Target, the bacterial response regulator Rcp1: MARAVEPTLLIVEDSPEDLEATLRALARSGRDRRIAHCADGDEALDYLRRRGRYSKPDAAPRPALVLLDLNLPGTDGREVLTEIKADESLRTIPVVVLTTSADRGDVEACYRAGASGYVQKPVAHEDLVVRMRRTEEFWLDTVEPPTPEGVGAR

Starting binder, a 125-residue nanobody: QVQLVESGGGLVQAGGSLRLACIASGRTFSIQISAWFRQAPGKEREFVAAILVSLGIPYYGESVKGRFTISRDNAKNTVYLQMNRLKPEDTAVYFCAADHFIRLGIRPPRSYDFWGQGTQVTVSS

Backbone model:
């Protein structure tokens, strides 16, 4: 089976510290992953809808997984999740929330909105390494991705 | 469709400084990472430094940490490498590289899509 295209992980995160921690955790697997980063919710929606700076096809390939922080400036992560899952062309993209919030209201609201998972950012970095490895292995290495770009996805 | 052009190389005495520049043109708006690599004669390309464009986070190879500083001027689409306290073993061709994606860890050269032609740095004892 010829799979020429490497899957892309999109990380939506406004905190330099949290982005760096997430990247360090992912690097511990030793895998060379294709990662795109958006620093706020508006940029993430532009990426996913190929608008603005992302309007060229090779600049923003469809991600195989979105890691989404809830607390974002501008359009916040809860709004981003809702917009992804309301859009017929985007709703099949798995979105895993990665956030500091342990609020059960947030957890339930995100799953109702269609999140594929909800991962609380742990205090210990070694726990983050484990959680990121499991997330990466399942969504990027294990699952069959949905049909990209449009029409066949039901 | 990103072109990278390096400048600032040359001959310098040990202990001296040089500042390399890498000017990007073309479809530069979606570059996520810029980096410097170097290659000494008979050796494989070696990672020197990288910078995440979005938040300005730098990374350094162990042999240059504390002596080299990577920075970016987004308005000029230019990445700089300030090289201080140069040693003869820093002699190499220095290449600018860039990619639309962040690649984790110390990356082999093949993981970057765009490359400059390189600029020679020679450090005399």
């Amino acid at each position: 089976m010829a799979r020429a295209v490497e899957p892309t992980l999109l990380i939506v995160e406004d905190s330099p510290e949290d982005l760096e921690a997430t990247l360090r955790a992912l690097a511990r697997s030793g895998r060379d992953r294709r990662i795109a980063h958006c620093a706020d919710g508006d940029e993430a929606l532009d990426y996913l809808r190929r608008r603005g700076r992302y309007s060229k096809p090779d600049a923003a390939p469809r991600p195989a997984l979105v890691l989404l922080d809830l607390n974002l400036p501008g359009t916040d992560g809860r709004e981003v999740l809702t917009e992804i899952k309301a859009d017929e062309s985007l709703r099949t993209i798995p979105v895993v929330v990665l956030t500091t919030s342990a609020d059960r209201g947030d957890v339930e609201a995100c799953y109702r909105a269609g999140a594929s998972g909800y991962v609380q950012k742990p205090v210990a970095h070694e726990d983050l390494v484990v959680r990121m490895r499991r997330t990466e292995e399942f969504w990027l290495d294990t699952v069959e991705p949905p049909t990209p770009e449009g029409v066949g996805a039901r | 469709q990103v072109q990278l052009v390096e400048s600032g190389g040359g001959l310098v005495q040990a202990g001296g400084s040089l500042r390399l520049a890498c000017i990007a043109s073309g479809r530069t708006f979606s570059i996520q990472i810029s980096a410097w690599f170097r290659q000494a004669p008979g050796k494989e390309r070696e990672f020197v430094a990288a910078i995440l464009v979005s938040l300005g986070i730098p990374y350094y190879g162990e042999s240059v940490k504390g002596r080299f500083t990577i920075s970016r001027d987004n308005a000029k689409n230019t990445v700089y490498l300030q090289m201080n306290r140069l040693k003869p073993e820093d002699t190499a061709v220095y290449f600018c590289a860039a990619d639309h994606f962040i690649r984790l860890g110390i990356r082999p050269p093949r993981s970057y899509d765009f490359w400059g032609q390189g600029t020679q740095v020679t450090v005399s004892s």

The site took in the target's helix from Pro16 to Ala27, the loop around Asp32, the strand from Arg34 to Cys38, and a patch running from Arg53 to Pro61. The binder's CDR3 lay against the strand and the end of the helix, CDR2 covered the helix's other end, and CDR1 reached the patch. Residues are numbered sequentially along each chain, not by an antibody scheme.

All structures and binding outcomes here were computed, not measured. Each round modified the template, meaning the best design up to that point.

The first round tried I57W in CDR2, where Ile57 rested on the target's Pro16, Leu19 and Glu20. Carrying it, the binder was predicted to bind about as well as the template, which stayed in place. Tryptophan lay farther along the target helix, against Glu20, Leu23 and Arg24, while the binder's hydrogen bonds to His37 disappeared. The gains and losses may simply have cancelled.

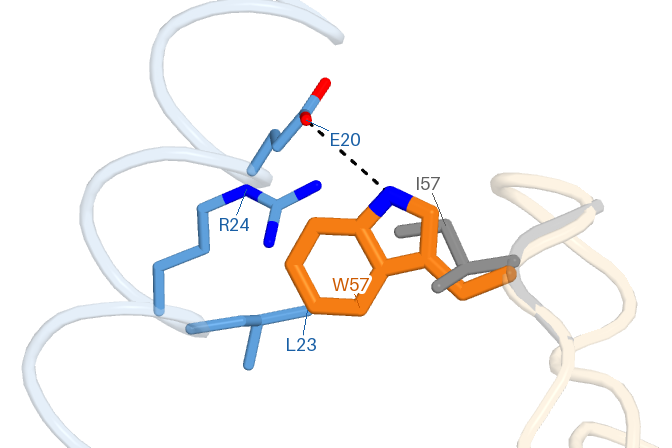
I57W near target Glu20, Leu23 and Arg24, with the old binder laid onto the new pose, the old side chain gray, the new one orange and target residues blue. In every panel, a dashed line is a polar contact in that particular model; the text goes by what most predictions agree on, which may be fewer bonds.

Round two combined L52D, F101Y, R103K and G105N. Leu52 and Gly105 only grazed the target, Phe101 sat against its Thr8, Arg34, Ile35 and Pro61, and Arg103 formed salt bridges with its Glu6 and Asp32. Together the substitutions greatly hurt predicted binding. No reliable pose emerged, so there were no new contacts to interpret and no way to single out a cause.

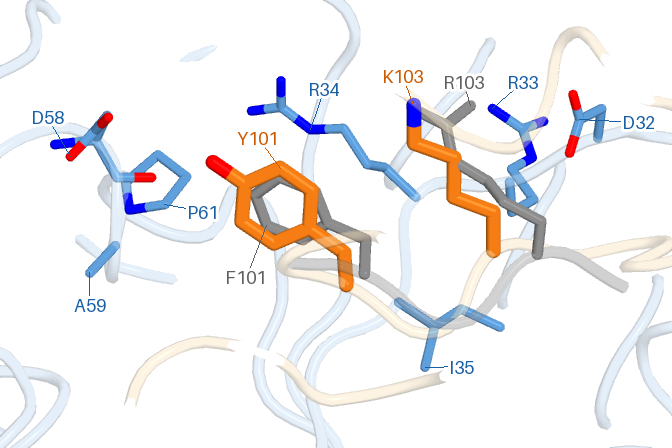
F101Y and R103K near target Asp32, Arg34, Ile35 and Pro61, with the variant laid onto the earlier design's pose.

Next came F29W and I102D. Phe29 leaned on target Arg53, while Ile102 touched target Ile35 and shared a backbone hydrogen bond with it. Once both were introduced, the modelled interaction weakened sharply, again without a trustworthy pose. A carboxylate beside a hydrophobic residue could be costly to strip of water, though the bulkier tryptophan may also have mattered.

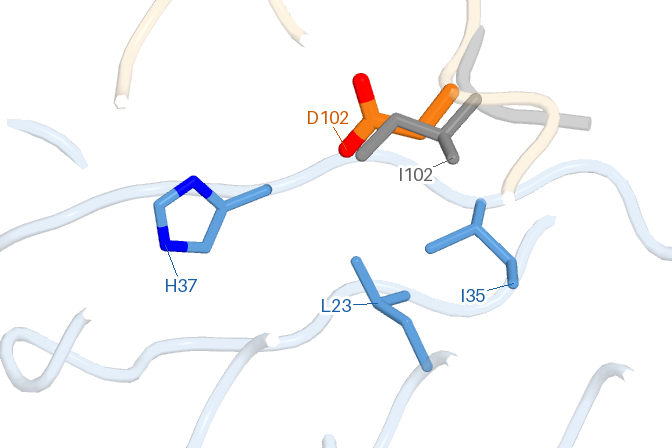
I102D with target Leu23, Ile35 and His37.

Round four tried G105K, at a CDR3 glycine that just brushed target Ala27. With it, the binder was predicted to bind far better, and this became the template. Lys105 lay against target Asp32 and hydrogen-bonded to it through its own backbone. Binder Leu104 gained a similar bond, although Arg103 lost its salt bridge to Asp32. Lysine's long, positive side chain plausibly suited this acidic spot and helped seat the loop, but it formed no salt bridge itself.

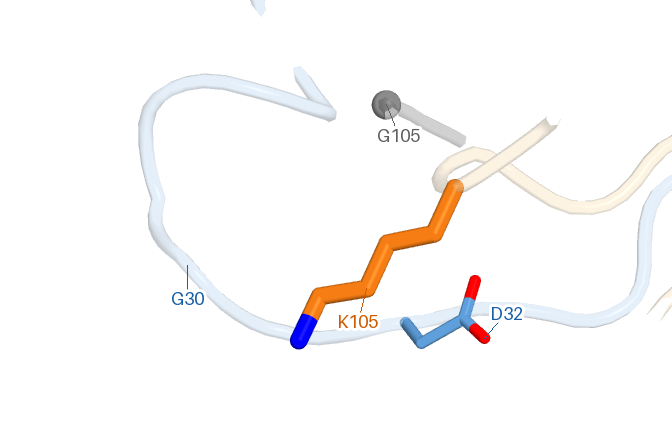
G105K with target Gly30 and Asp32.

Then came R103Y and L104T. Arg103 paired with target Glu6 and touched Asp32 and Arg34, while Leu104 nestled among the target's Leu23, Leu26, Ala27, Arg33 and Ile35. The pair helped predicted binding and was carried forward. Tyr103 kept the packing without the salt bridge. Thr104 gave up Leu23 but added hydrogen bonds to Asp32 and the backbone of Arg33. Those bonds, or the removal of a positive charge beside target Arg34, could explain the gain.

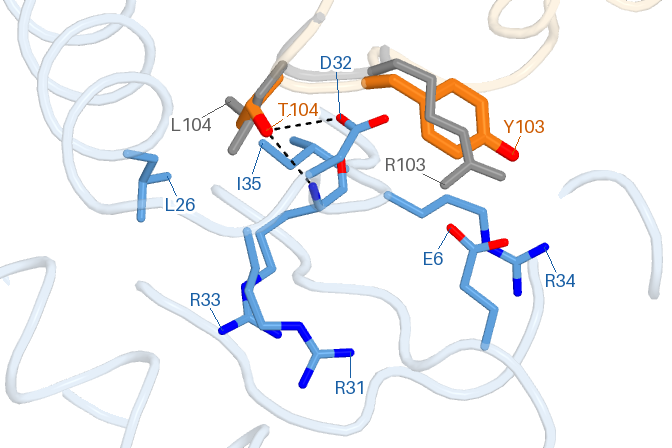
L104T and R103Y with target Glu6, Leu26, Asp32, Arg33, Arg34 and Ile35.

Round six brought F29N, S30W, S54G and R110P. Phe29 touched target Arg53, and Ser54 hydrogen-bonded to target His37. Ser30 skimmed the target's Arg53 and Ala59, and Arg110 its Asp32. Once these were in, the predicted interaction weakened, and they were dropped. Asn29 still touched Arg53, and Trp30 added packing and a bond to that residue's backbone, but Pro110 made no lasting contact. Gly54 could not bond to His37 as serine had, and binder Arg27 lost its salt bridge to target Asp58. These polar losses may have outweighed the added packing.

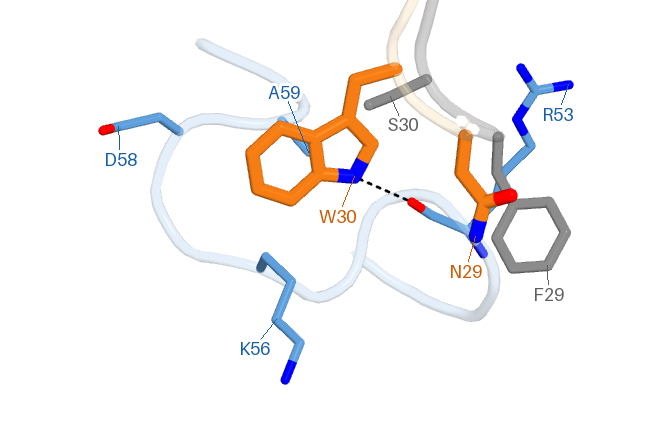
S30W and F29N with target Arg53, Lys56, Asp58 and Ala59.

Round seven combined S54K, L55F, H100F and I106R. Ser54 bonded to target His37, Leu55 covered the target's Pro16, Leu19 and His37, and neither His100 nor Ile106 made steady contact. Carrying all four, the binder was predicted to bind better, and it became the template. Lys54 bonded to the His37 backbone and reached a salt bridge with target Glu43. Phe55 spread onto the target's Asp14 and Ala39, Phe100 settled on its Asp58 and Ala59, and Arg106 stayed uninvolved. Charge pairing and broader aromatic coverage were both plausible contributors.

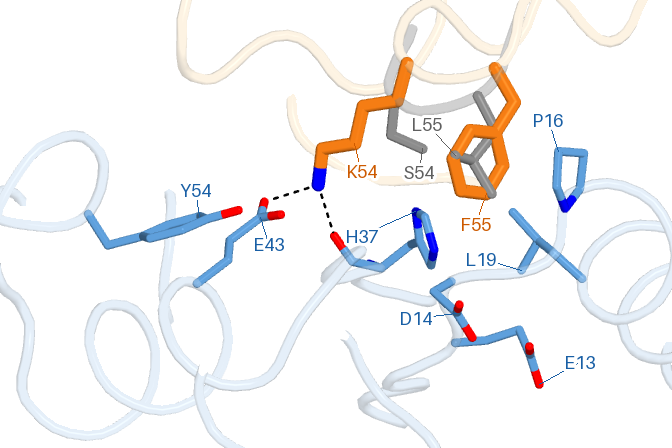
L55F and S54K with target Asp14, Pro16, Leu19, His37 and Glu43.

The next set was Q32N, F55H, F100D and K105R. Binder Gln32 bonded to the backbone of target His37, while Phe55, Phe100 and Lys105 held the contacts just described. This set hurt predicted binding badly. The shorter Asn32 hardly reached His37, His55 covered less surface, and Asp100 lost contact, perhaps repelled by target Asp58. Arg105 kept lysine's contacts and added a bond to the target's Gly30 backbone, so the visible losses lay elsewhere.

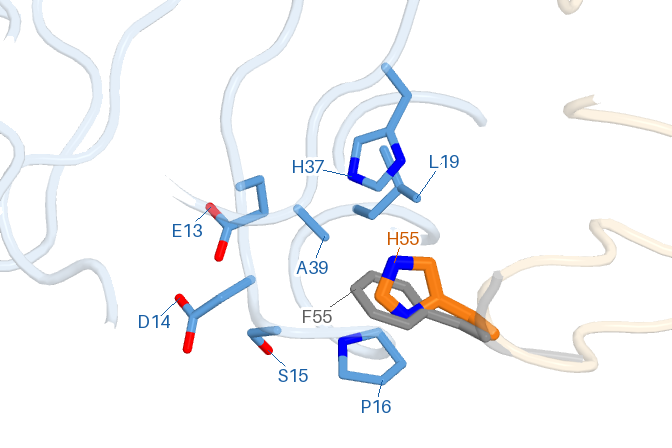
F55H with target Asp14, Pro16, Leu19, His37 and Ala39.

Round nine paired F101W with K105R. Phe101 now fitted among the target's Arg34, Ile35, Ala59 and Pro61, and Lys105 lay on its Asp32. With these introduced, the modelled interaction became much weaker. Trp101 retained only Arg34 and Pro61, and neighbouring Phe100 came away from the target. Arg105 still held Asp32, although binder Thr104 lost its side-chain bond there. An oversized ring at 101 was a plausible cause, but arginine could not be cleared.

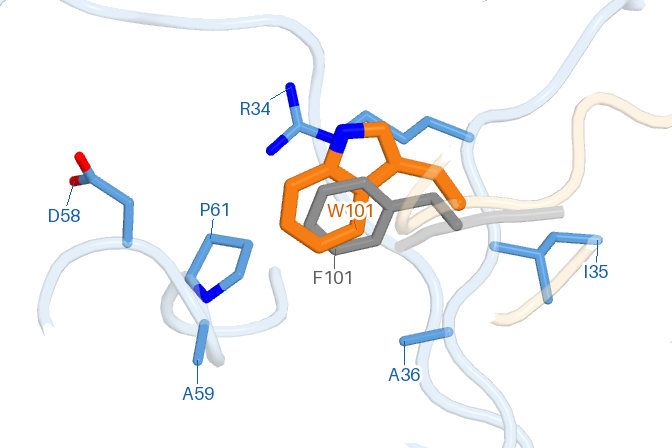
F101W with target Arg34, Ile35, Ala59 and Pro61.

Round ten tried F29D, F100V, F101M and I102Q. The three phenylalanines covered the target's Arg53, Asp58, Ala59 and the groove by Pro61, while Ile102 touched its Leu23 and bonded to the Ile35 backbone. Carrying these, the binder was predicted to bind far worse. Asp29 and Val100 lost steady contact, Met101 shifted toward target Thr8 and Ala36, and Gln102 kept the backbone bond but left Leu23. Removing so much aromatic surface probably loosened the fit, and the Arg27 salt bridge to target Asp58 went too.

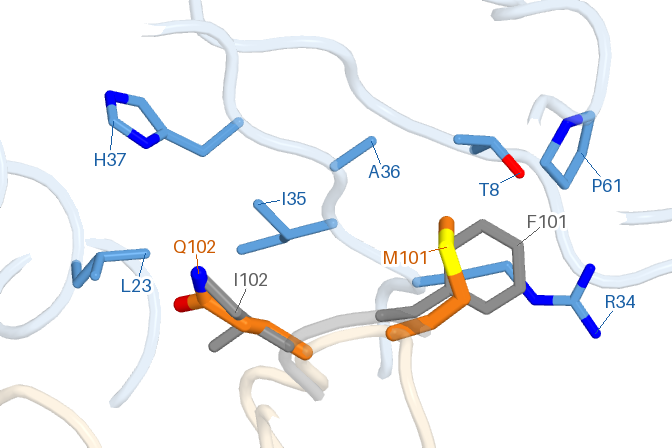
F101M and I102Q with target Thr8, Leu23, Arg34, Ile35, Ala36 and Pro61.

Next were Y59M and K105Y. Binder Tyr59 lightly touched the target's Glu20 and Leu23, and Lys105 packed and bonded at its Asp32. The pair hurt predicted binding. Met59 made no lasting contact, and Tyr105 let go of Asp32, merely grazing target Ala27. Since Tyr59 had been peripheral, position 105 seemed the likelier cause.

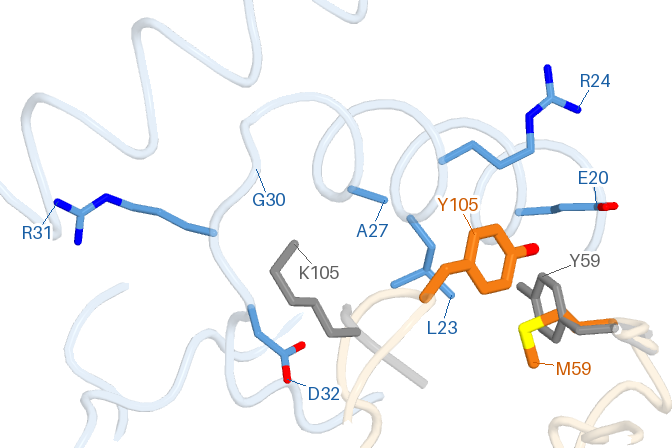
K105Y and Y59M with target Glu20, Leu23, Ala27 and Asp32.

Round twelve restored two starting residues with K54S and K105G. Lys54 had engaged the target's His37 and Glu43, and Lys105 its Asp32. Once both were reverted, the predicted interaction weakened greatly. Ser54 still bonded to His37, but the Glu43 salt bridge was gone. Gly105 kept the backbone bond to Asp32 without the packing. In line with round four, this suggested that the side chain at 105 mattered beyond that bond, though the share owed to Lys54 remained unknown.

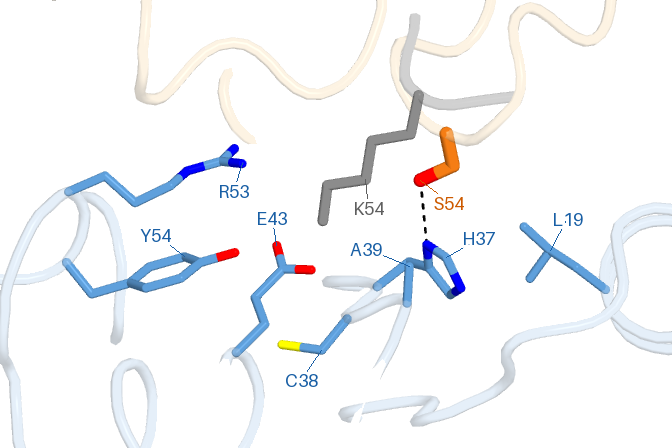
K54S with target His37, Cys38, Ala39 and Glu43.

Round thirteen tested Q32Y alone, replacing the CDR1 glutamine that touched target His37 and bonded to its backbone. Carrying it, the binder was predicted to bind far worse. Yet tyrosine kept those contacts and added the target's Ala36 and Tyr54, so its own interactions did not explain the drop. The ring may have nudged the binder out of position, since Ser30, Phe55 and Phe100 each lost a contact.

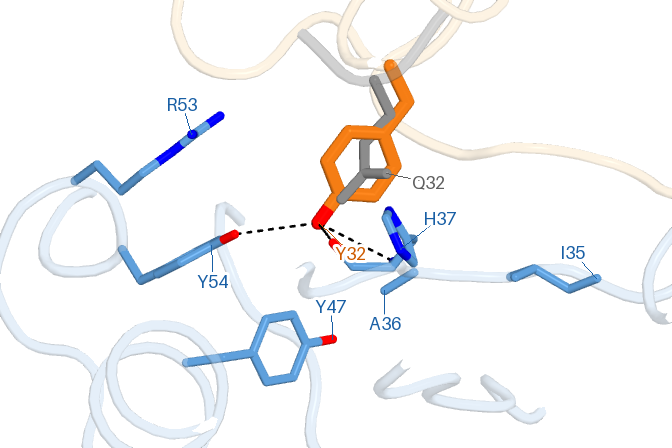
Q32Y with target Ala36, His37, Arg53 and Tyr54.

Then came T104I. Thr104 sat among the target's Leu26, Ala27, Arg33 and Ile35, with hydrogen bonds to its Arg31, Asp32 and Arg33. The substitution left predicted binding essentially unchanged, and the template kept threonine. Isoleucine lost the hydroxyl's bonds, preserved the backbone ones and reached target Leu23. Hydrophobic packing apparently made up for the polar contacts.

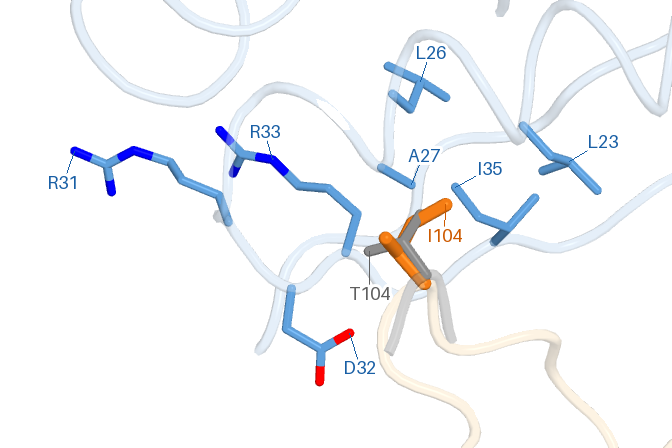
T104I with target Leu23, Leu26, Ala27, Asp32, Arg33 and Ile35.

Round fifteen paired F55I and F100V. Phe55 spanned the target's Asp14, Pro16, Leu19, His37 and Ala39, and Phe100 covered its Asp58 and Ala59. With these in place, the modelled interaction weakened markedly. Ile55 no longer reached Asp14 or Ala39, Val100 scarcely met Asp58, and binder Arg27 lost its salt bridge. Both replacements were hydrophobic, which suggested that one or both positions also needed the reach of a ring.

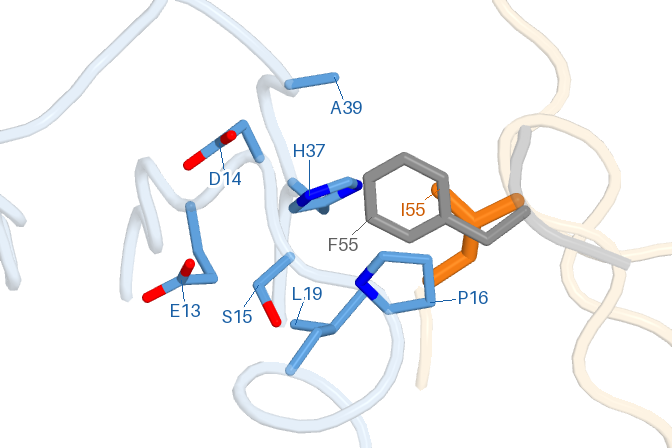
F55I with target Asp14, Pro16, Leu19, His37 and Ala39.

Round sixteen combined F101W and K105D, changing the ring between target Ile35 and Pro61 and the lysine on target Asp32. Carrying both, the binder was predicted to bind far worse. Trp101 again lost Ile35 and Ala59, while Asp105 kept only the backbone bond to Asp32. A poorly fitting ring and two neighbouring negative charges could both have contributed.

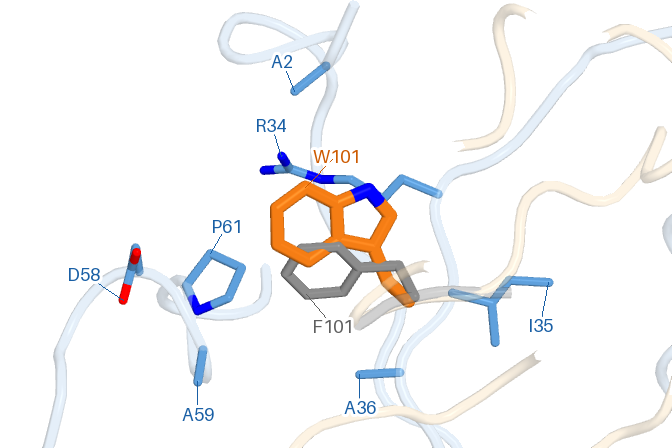
F101W with target Arg34, Ile35, Ala59 and Pro61.

The best design overall was the template from round seven, carrying S54K, L55F, H100F, R103Y, L104T, G105K and I106R. It had a confidently modelled interface and was predicted to bind far better than the start.

Final sequence: QVQLVESGGGLVQAGGSLRLACIASGRTFSIQISAWFRQAPGKEREFVAAILVKFGIPYYGESVKGRFTISRDNAKNTVYLQMNRLKPEDTAVYFCAADFFIYTKRRPPRSYDFWGQGTQVTVSS

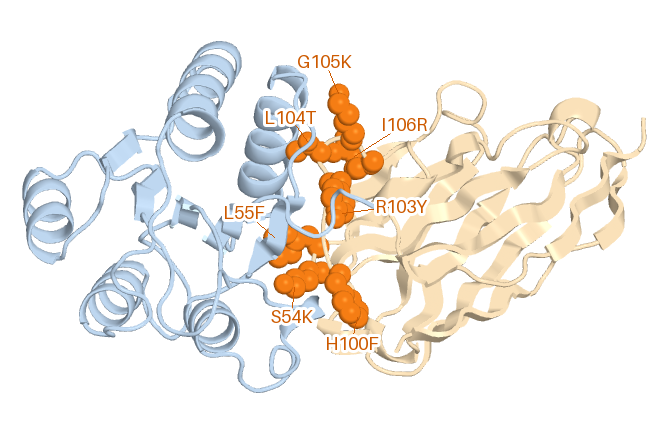
The whole final complex, with the target pale blue, the binder pale orange and side chains that differ from the start as orange spheres.

For this target, the predictions favored a CDR3 whose backbone bonded to the target's Asp32, Arg33 and Ile35. Lysine at binder position 105, lying against Asp32, was the clearest single gain. Position 104 accepted threonine or isoleucine. The preferred designs also had tyrosine at 103 against target Arg34, isoleucine at 102 by target Leu23, and phenylalanine at 101 between target Ile35 and Pro61.

Beyond that core, the predictions favored phenylalanine at binder positions 55 and 100, lysine at 54 to pair with target Glu43, and glutamine at 32 to meet the backbone of target His37. They also favored keeping the binder's Arg27 salt bridge to target Asp58, while position 57 tolerated isoleucine or tryptophan. Tyrosine at 32 and glycine at 105 were the clearest things to avoid. Tryptophan at 101, smaller side chains at 55 and 100, and aspartate at 100, 102 or 105 also looked unfavorable, though these were only tried alongside other substitutions.